# Editing an antibody against an HTH cro/C1-type protein

The target is a bacterial HTH cro/C1-type domain-containing protein.

Target sequence: MSFELVVKNGKTFALVPVTEYEDALAEMELHDDLRTFAAAKARLDAGEDEAIPLSIVTRRLSGENPVKIWREYRQITQEQLAQTSGVSRGMIGGIEAGHKQAGVATLKKLATALKCDFGNLA

Starting Fv, with heavy (HC) and light (LC) chains each numbered sequentially: VH: EVQLQQSGPELVQPGASVKISCKTSGYDFTEYSMHWVKQSHGKSLEWIGGIDPDDGSTSYKQSFKDKATLTVDKSSSTAYMELNSLTSEDSAVYYCATALFAYWGQGTLVTVSA VL: DILLTQSPAILSVSPGERVSFSCRASQSVDYYLHWFQQRINGSPRLLIEYATTLASGIPSRFSGSGSGTDFTLTINSVESEDIADYYCQQILSKPLTFGSGTKLEIK

In silico complex, binder last:
């Protein structure tokens, strides 16, 4: 792999395909501890997942409960989520408020009902 | 291991009431909604209603709203369904099911004799 | 109410054959459709959840496909223990509804 080099104002630049530039920017902005974006991009590139909106990522980083984030993104009520997941509405309310912890089996049912990956809710 | 153990078969007269129990074990009783299903002889499965075991809120298929009453007892991890004013049309096997129908009770046969 | 129509009412096949069960919904249920097996004198047993996901403990010869209004349950190679009634169920809209069932007979 070689890149075309361009000199401008005494500085050397490389011409890089836009997709490689965007990947490099994502890596630089994410630091080591933000590997979540790289994993999401890998799943998108493999056709395993939808692109995750920036609004979801920023709410997750601000500490909001991921079940609440995804439910509101899908524009469904706690009652509708309870119906399609089988998880009781009381349990969903407690999880979103931080008063109850969901086990793996419950998070998997919620993820399927929300059309997202289990990892997005963990 | 998740288990749903229903009360035994009932033979009753028309006009009577029955209360079927569904005792659960192997999971947090309040985690999943509980549903009840009717199966008449030679017919398909029919959803009766569901109950949230955390706050006791219920929903019913309209045809069962005046027939069935769903309740729970959190202290014993048991769900109940009461059927009132029984007729021969109520003769069926009744199931409880939870975790979006991943787990089912063994069924309770209700026979209403003429 | 969402009507689920299962066809045919009876399937008769030989051991080892591939068999498919049809379920059609009167309106879209997206992927919110489950499949159940019920053997004689038994409770319903969940086979497929959310149209395509194999339930825990179910043999890999079972699979589900479809979305929207048309759904298929497939047994890749039928075994004698598969003699049962098969039902589809939608969980998108109340009242929750089941199909009328398809009986599998093995010759």
């Amino acid at each position: 792999m070689s890149f075309e080099l361009v000199v401008k104002n005494g500085k050397t630049f490389a011409l890089v395909p836009v997709t490689e530039y965007e990947d490099a920017l994502a890596e630089m902005e994410l630091h080591d501890d933000l590997r979540t974006f790289a994993a999401a991009k890998a799943r998108l590139d493999a056709g395993e997942d939808e692109a995750i909106p920036l609004s979801i990522v920023t709410r997750r980083l601000s500490g909001e409960n991921p079940v609440k984030i995804w439910r509101e993104y899908r524009q469904i009520t706690q009652e509708q989520l309870a119906q399609t997941s089988g998880v009781s509405r009381g349990m969903i309310g407690g999880i979103e408020a931080g008063h109850k912890q969901a086990g793996v089996a419950t998070l998997k049912k919620l993820a399927t009902a929300l059309k997202c990956d289990f990892g997005n809710l963990a | 291991e998740v288990q749903l153990q229903q009360s035994g078969p009932e033979l009753v007269q028309p006009g009577a009431s029955v209360k079927i129990s569904c005792k659960t074990s192997g999971y947090d009783f309040t985690e999943y909604s509980m549903h009840w299903v009717k199966q008449s002889h030679g017919k398909s499965l029919e959803w009766i209603g569901g109950i949230d075991p955390d706050d006791g809120s219920t929903s019913y298929k309209q045809s069962f709203k005046d027939k069935a009453t769903l309740t729970v007892d959190k202290s014993s991890s048991t769900a109940y369904m009461e059927l009132n004013s029984l007729t021969s049309e109520d003769s069926a096997v009744y199931y409880c099911a939870t975790a979006l129908f991943a787990y089912w009770g063994q069924g309770t046969l209700v026979t209403v004799s003429a | 109410d969402i009507l689920l129509t299962q066809s045919p009412a009876i399937l008769s096949v030989s051991p080892g054959e591939r068999v498919s069960f049809s379920c059609r919904a009167s309106q879209s249920v997206d992927y919110y459709l489950h499949w159940f097996q019920q053997r004689i004198n038994g409770s319903p047993r969940l086979l497929i959840e959310y149209a395509t996901t194999l339930a825990s403990g179910i043999p890999s010869r079972f699979s589900g496909s479809g979305s929207g209004t048309d759904f298929t349950l497939t047994i890749n190679s039928v075994e004698s223990e598969d003699i049962a009634d098969y039902y589809c169920q939608q969980i998108l809209s109340k009242p929750l509804t089941f199909g009328s069932g398809t009986k599998l007979e093995i010759k």

Nothing here is measured in a lab: the structures and the verdict on each edit are computed predictions.

## Candidate 1

Q: With the starting design as the reference, what does HC Y32R + HC D54P + LC D30N + LC L92N do?

A: Predicted binding is greatly reduced, and no reliable pose emerges. In the reference, HC Y32 rests against target V87 and K109, while HC D54 and LC D30 pair with target K100 and K115. Removing two acids and adding an arginine plausibly suits this lysine-rich surface poorly.

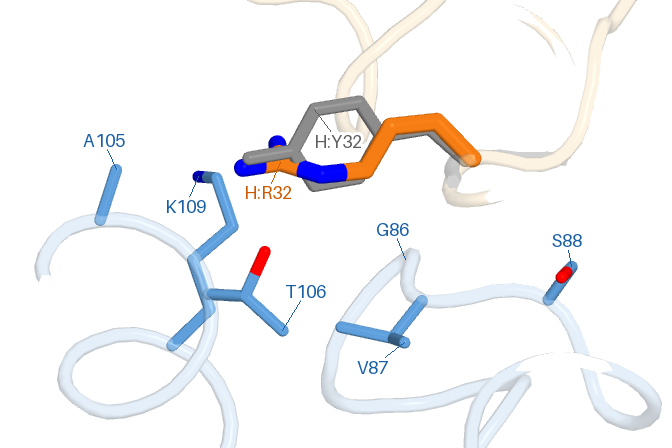
HC Y32R laid onto the reference pose near target V87 and K109, with the old side chain gray, the new one orange and target residues blue. Only one of the repeated predictions is pictured each time, with dashes for its possible hydrogen bonds; the discussion ignores those that don't recur across predictions.

## Candidate 2

Q: How does HC D52E + HC A99S + LC Y31F + LC L96V fare?

A: It comes out behind in the prediction. HC E52, one carbon longer, loses the hydrogen bond to the target G90 backbone, and LC F31 has no hydroxyl for the target T112 backbone. LC V96 only grazes target Q83, and CDR-H1 loses bonds to target G86, S88 and T106.

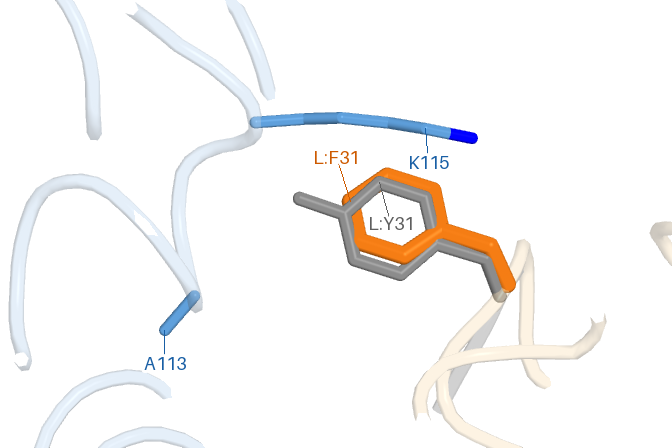
LC Y31F near target A113 and K115, with the old binder laid onto the new pose.

## Candidate 3

Q: What about HC S33N + HC L100I + LC Y31P + LC I91F?

A: Predicted binding is essentially unchanged, so the reference stays. HC N33 keeps the backbone bond to target G86, and HC I100 extends its packing to target T84. Bonds to target T112 and Q83 and the salt bridge to target K115 disappear, so gains and losses may cancel.

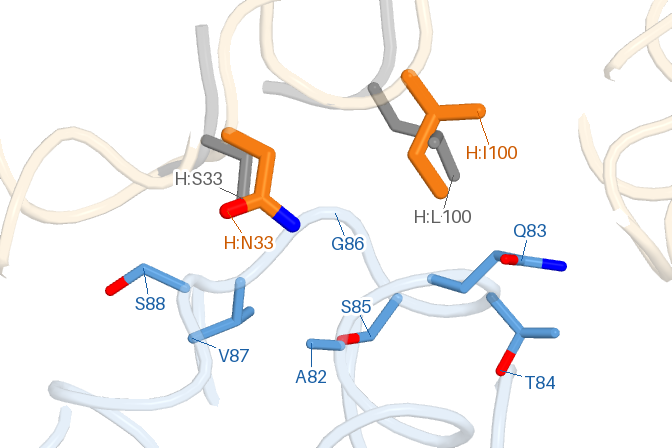
HC L100I and HC S33N beside target T84, S85 and G86.

## Candidate 4

Q: What does HC D52W do alone in CDR-H2?

A: The edit is predicted to be harmful. Tryptophan lies against target A82 and S88 but gives up the bond to target G90, and neighbouring HC D54 loses its salt bridge to target K100. The bulky ring probably displaces a loop that aspartate holds in place.

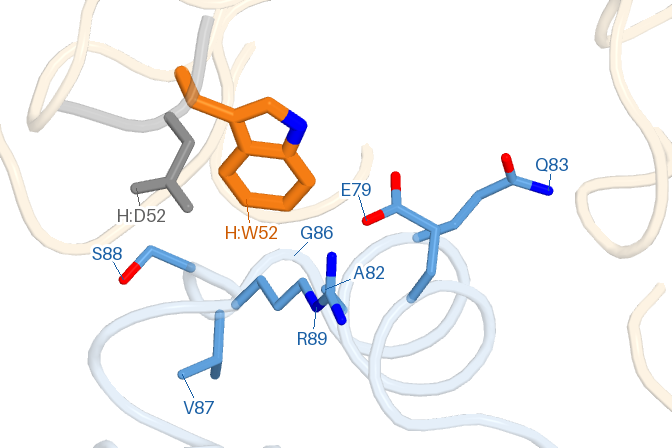
HC D52W near target A82, S88 and R89.

## Candidate 5

Q: And LC I91F alone in CDR-L3?

A: Predicted affinity is higher, and this becomes the reference. Both side chains sit against target T84, with the same backbone bond to target Q83. The contacts do not explain the gain, though the ring may fill the space better.

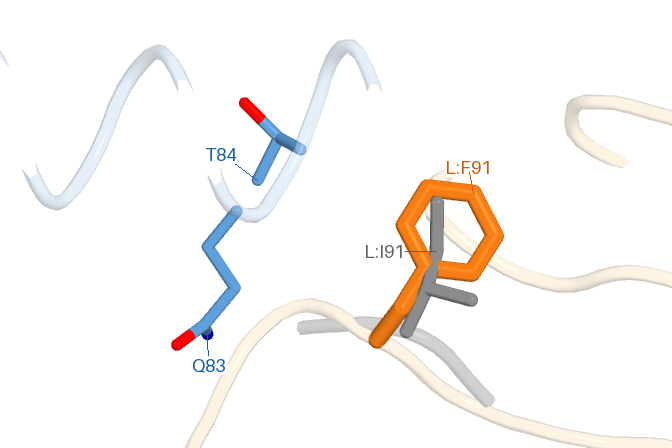
LC I91F beside target Q83 and T84.

## Candidate 6

Q: What follows from HC S33R + HC P53T + LC Y32W + LC Y50L?

A: The prediction puts it far behind. HC R33 gains a salt bridge to target E79, but HC D52 ends up near that same acid and loses its bond to target G90. Replacing the LC tyrosines removes hydrogen bonds to the target A113 and T84 backbones. These losses may outweigh the new charge pair.

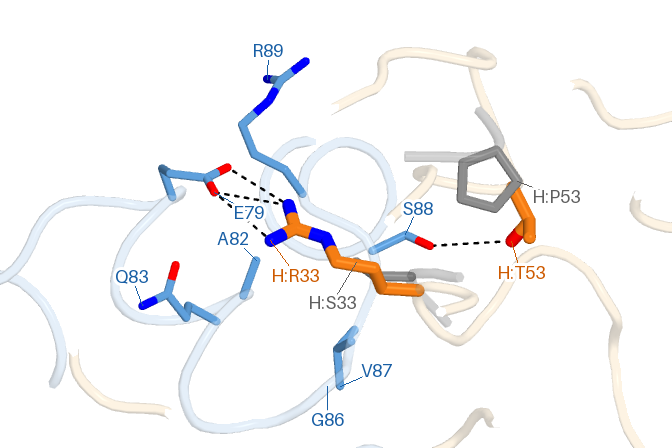
HC S33R and HC P53T near target E79, G86 and S88.

## Candidate 7

Q: How does HC E31V + HC S33T + HC A102E + LC L92N compare?

A: Predicted binding is improved, and all four edits join the reference. HC V31 trades a hydrogen bond to target T106 for nonpolar contact with target M91. In CDR-H3, HC E102 forms a salt bridge to target K109, where alanine made no lasting contact. HC T33 and LC N92 keep their backbone bonds. No single edit can be credited.

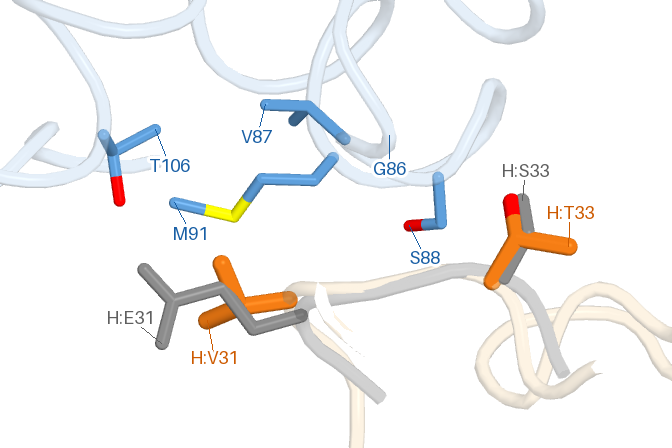
HC E31V and HC S33T near target G86, S88, M91 and T106.

## Candidate 8

Q: What happens with HC V31E + HC T33S + LC F91I + LC N92L?

A: Predicted affinity is much lower. These reversions keep the backbone bonds and even add hydrogen bonds to target T106 and G86, so the contacts do not explain the drop. HC E102 remains, suggesting that the reference owes much to the four reverted positions as a group.

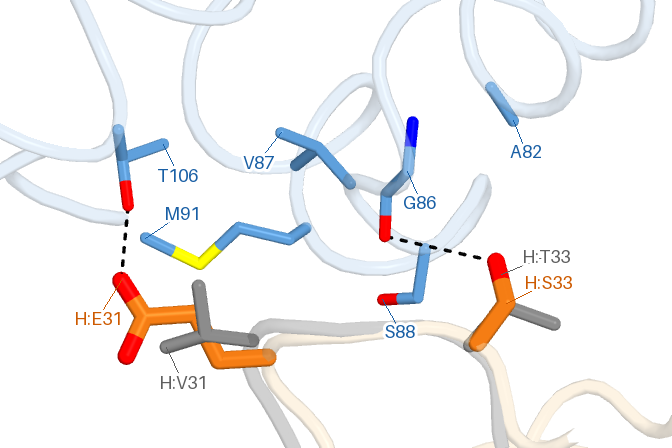
HC V31E and HC T33S near target G86, M91 and T106.

## Candidate 9

Q: Where does HC Y32R + HC D52T + LC Y31D + LC Y32D land?

A: It falls far behind in the prediction, with no dependable pose. Three tyrosines that lay against the target become charged, and the aspartate bonded to target G90 goes. Losing so much aromatic surface is a plausible cause.

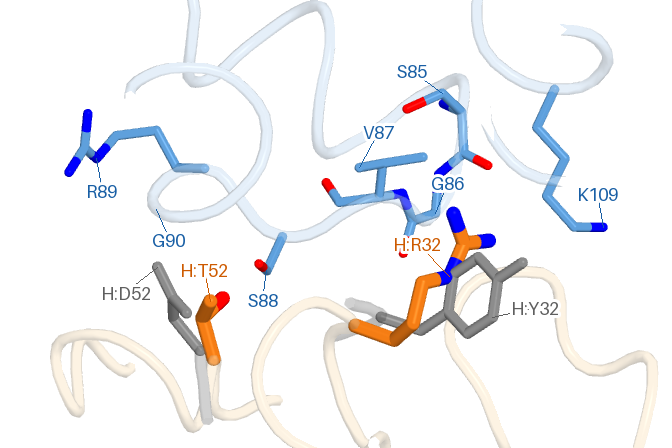
HC Y32R and HC D52T laid onto the reference pose near target V87, G90 and K109.

## Candidate 10

Q: What is the effect of HC V31L + HC Y32F + HC L100F + LC Y50S?

A: The set is predicted to be very harmful. The HC replacements keep or extend their packing, with HC L31 reaching target T106 and HC F100 reaching target T84. Small LC S50, however, loses the bond to target T84 and hardly reaches target T112. That CDR-L2 gap is a possible cause.

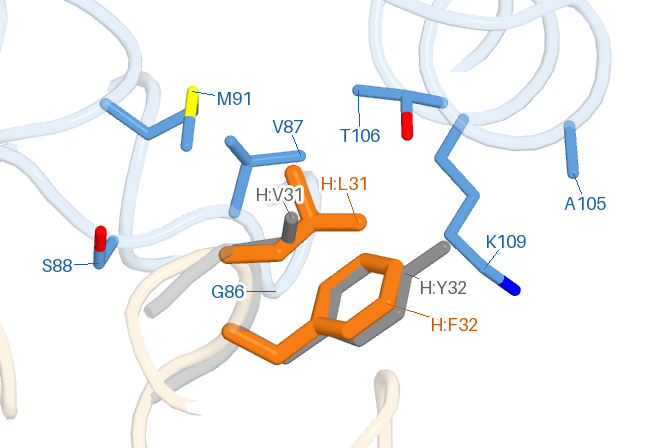
HC V31L and HC Y32F near target V87, M91, T106 and K109.

## Candidate 11

Q: How about HC V31Q + HC D52T + LC Y31K + LC L96T?

A: Predicted binding is sharply reduced. HC Q31 swaps target M91 for a bond to target T106, HC T52 loses target G90, and LC T96 scarcely meets target Q83. LC K31 keeps tyrosine's contacts. Backbone bonds from HC T30 and HC T33 also vanish, suggesting a loosened heavy-chain grip.

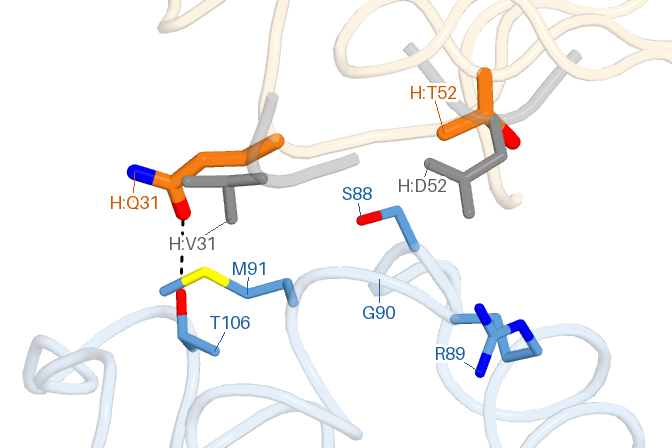
HC V31Q and HC D52T near target G90, M91 and T106.

## Candidate 12

Q: What does HC T30I + HC T33L + HC D54N + LC F91I bring?

A: Predicted affinity is lower. HC L33 adds packing against target A82, but HC I30 loses the bond to target S88, and neutral HC N54 cannot form the salt bridge to target K100. The set also undoes LC I91F, which helped the prediction by itself.

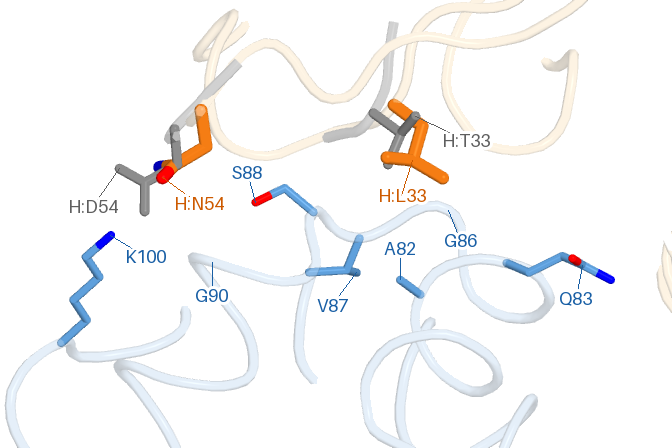
HC T33L and HC D54N near target A82, G86, G90 and K100.

## Candidate 13

Q: How does HC T30S + HC D52E + HC D54R + HC E102D turn out?

A: Predicted binding is greatly reduced, and the pose is uncertain. Three edits are conservative, but HC D54R puts a positive charge where an acid paired with target K100. Repulsion may contribute, as may the altered reach of the acids facing target G90 and K109.

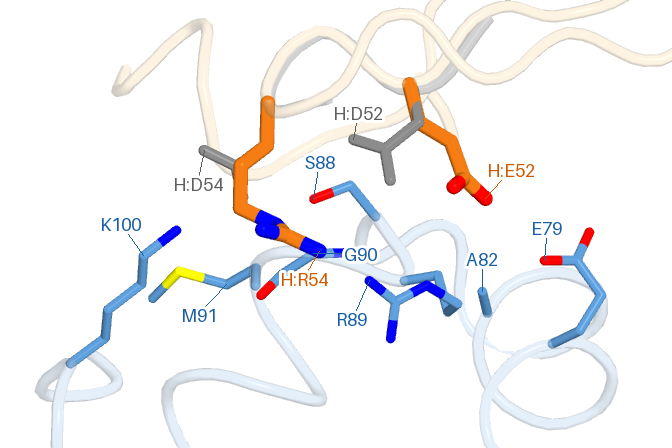
HC D54R and HC D52E laid onto the reference pose near target R89, G90 and K100.

## Candidate 14

Q: What does LC L96Y do alone in CDR-L3?

A: It is predicted to be harmless, with no clear gain, and is not kept. Tyrosine lies against target Q83 as leucine does and bonds to its backbone, while LC F91 loses its bond to that residue. One bond seems to replace another.

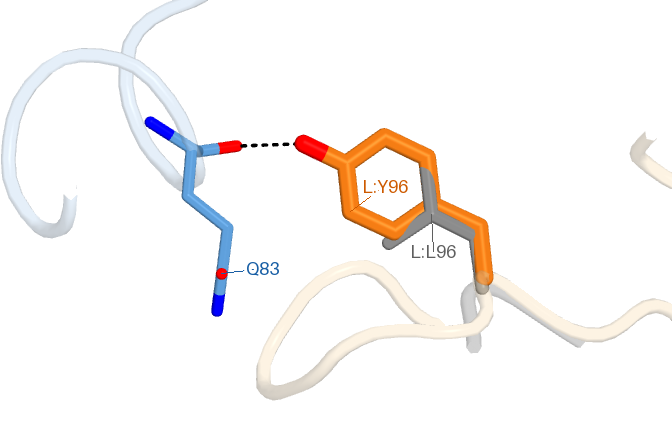
LC L96Y beside target Q83.

## Candidate 15

Q: What comes of HC L100P + LC D30S + LC Y32F + LC K94E?

A: Predicted binding is about unchanged, and the reference stands. HC P100 still covers target S85 and G86, and LC F32 still meets target T84. Salt bridges to target K115, E79 and R89 go, while bonds to target K109 and A113 appear. Those three charge pairs look dispensable here.

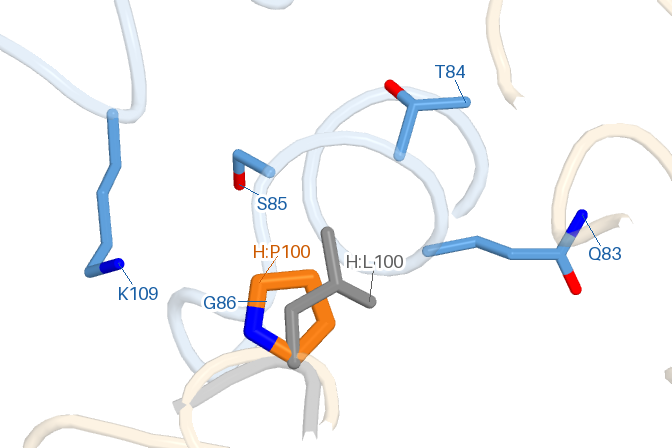
HC L100P beside target S85 and G86.

## Candidate 16

Q: What is the verdict on HC T33M + HC D54N + LC Y32R + LC F91R?

A: It comes out far behind, with no trustworthy predicted pose. Arginines replace two rings that sat against target T84, and the acid paired with target K100 is neutralized. Burying positive charge against a small, uncharged threonine is probably costly.

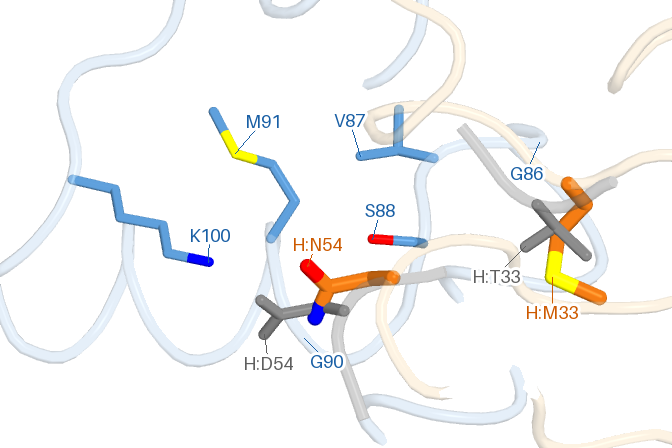
HC D54N and HC T33M laid onto the reference pose near target G86, G90 and K100.

## Candidate 17

Q: How does HC D55Q + LC Y31N + LC Y32H + LC P95T do?

A: It comes out ahead in the prediction and becomes the reference. HC Q55 gives up the salt bridge to target R89 and rests against target G90. LC H32 keeps a ring on target T84, but it and LC N31 lose the bonds to target A113 and T112. LC T95 makes no lasting contact, while nearby LC S93 takes over from LC N92 in bonding to target Q83, and LC K94 disengages. The contacts do not explain the gain, though CDR-L3 may settle more comfortably.

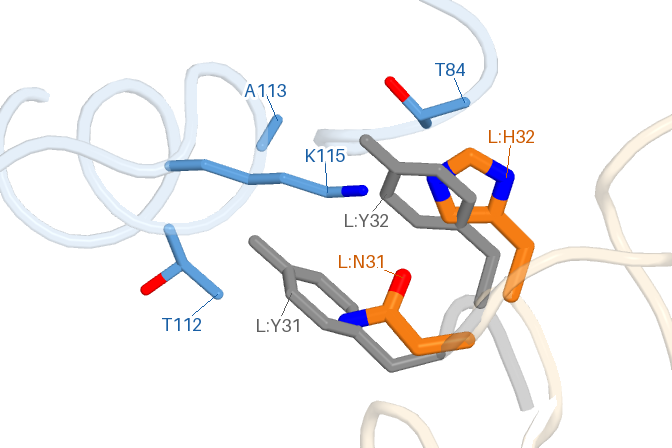
LC Y32H and LC Y31N near target T84, T112, A113 and K115.

## What this target wants

The best design carries the edits of candidates 5, 7 and 17. Its modelled interface is confident, and its predicted binding is far better than the start's.

Final sequence: VH: EVQLQQSGPELVQPGASVKISCKTSGYDFTVYTMHWVKQSHGKSLEWIGGIDPDQGSTSYKQSFKDKATLTVDKSSSTAYMELNSLTSEDSAVYYCATALFEYWGQGTLVTVSA VL: DILLTQSPAILSVSPGERVSFSCRASQSVDNHLHWFQQRINGSPRLLIEYATTLASGIPSRFSGSGSGTDFTLTINSVESEDIADYYCQQFNSKTLTFGSGTKLEIK

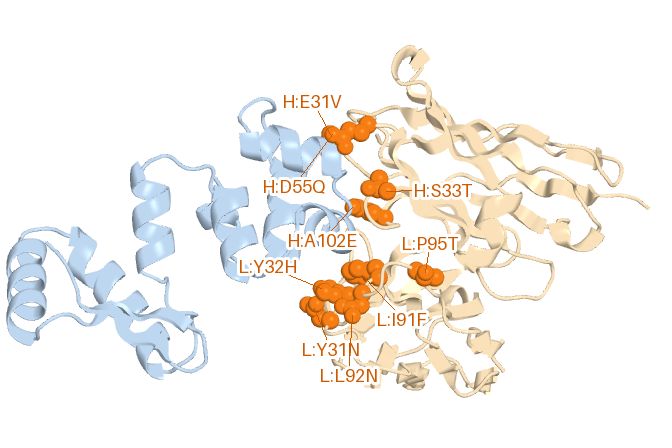
The final complex, with the target pale blue, the binder pale orange and side chains that differ from the start as orange spheres.

The predictions favor a binder that follows the target from Q83 to G90, held by backbone hydrogen bonds from HC T30, HC V31 and HC T33. Compact valine and threonine suit the last two positions, though their effects are not separated.

They favor rings around target T84: phenylalanine at LC 91, tyrosine at LC 50 and a modest ring such as histidine at LC 32. HC Y32 covers target V87 and K109, and a medium nonpolar residue at HC 100 covers target S85 and G86.

They also favor a short aspartate at HC 52 for the target G90 backbone, with acids at HC 54 and HC 102 facing target K100 and K109. The salt bridges to target E79, R89 and K115 appear optional.

The changes to avoid are bulk at HC 52 and, judging from combined edits, removing the HC 54 acid, shrinking LC Y50 or putting arginine in place of interface rings. Extra contacts alone do not guarantee better predicted binding.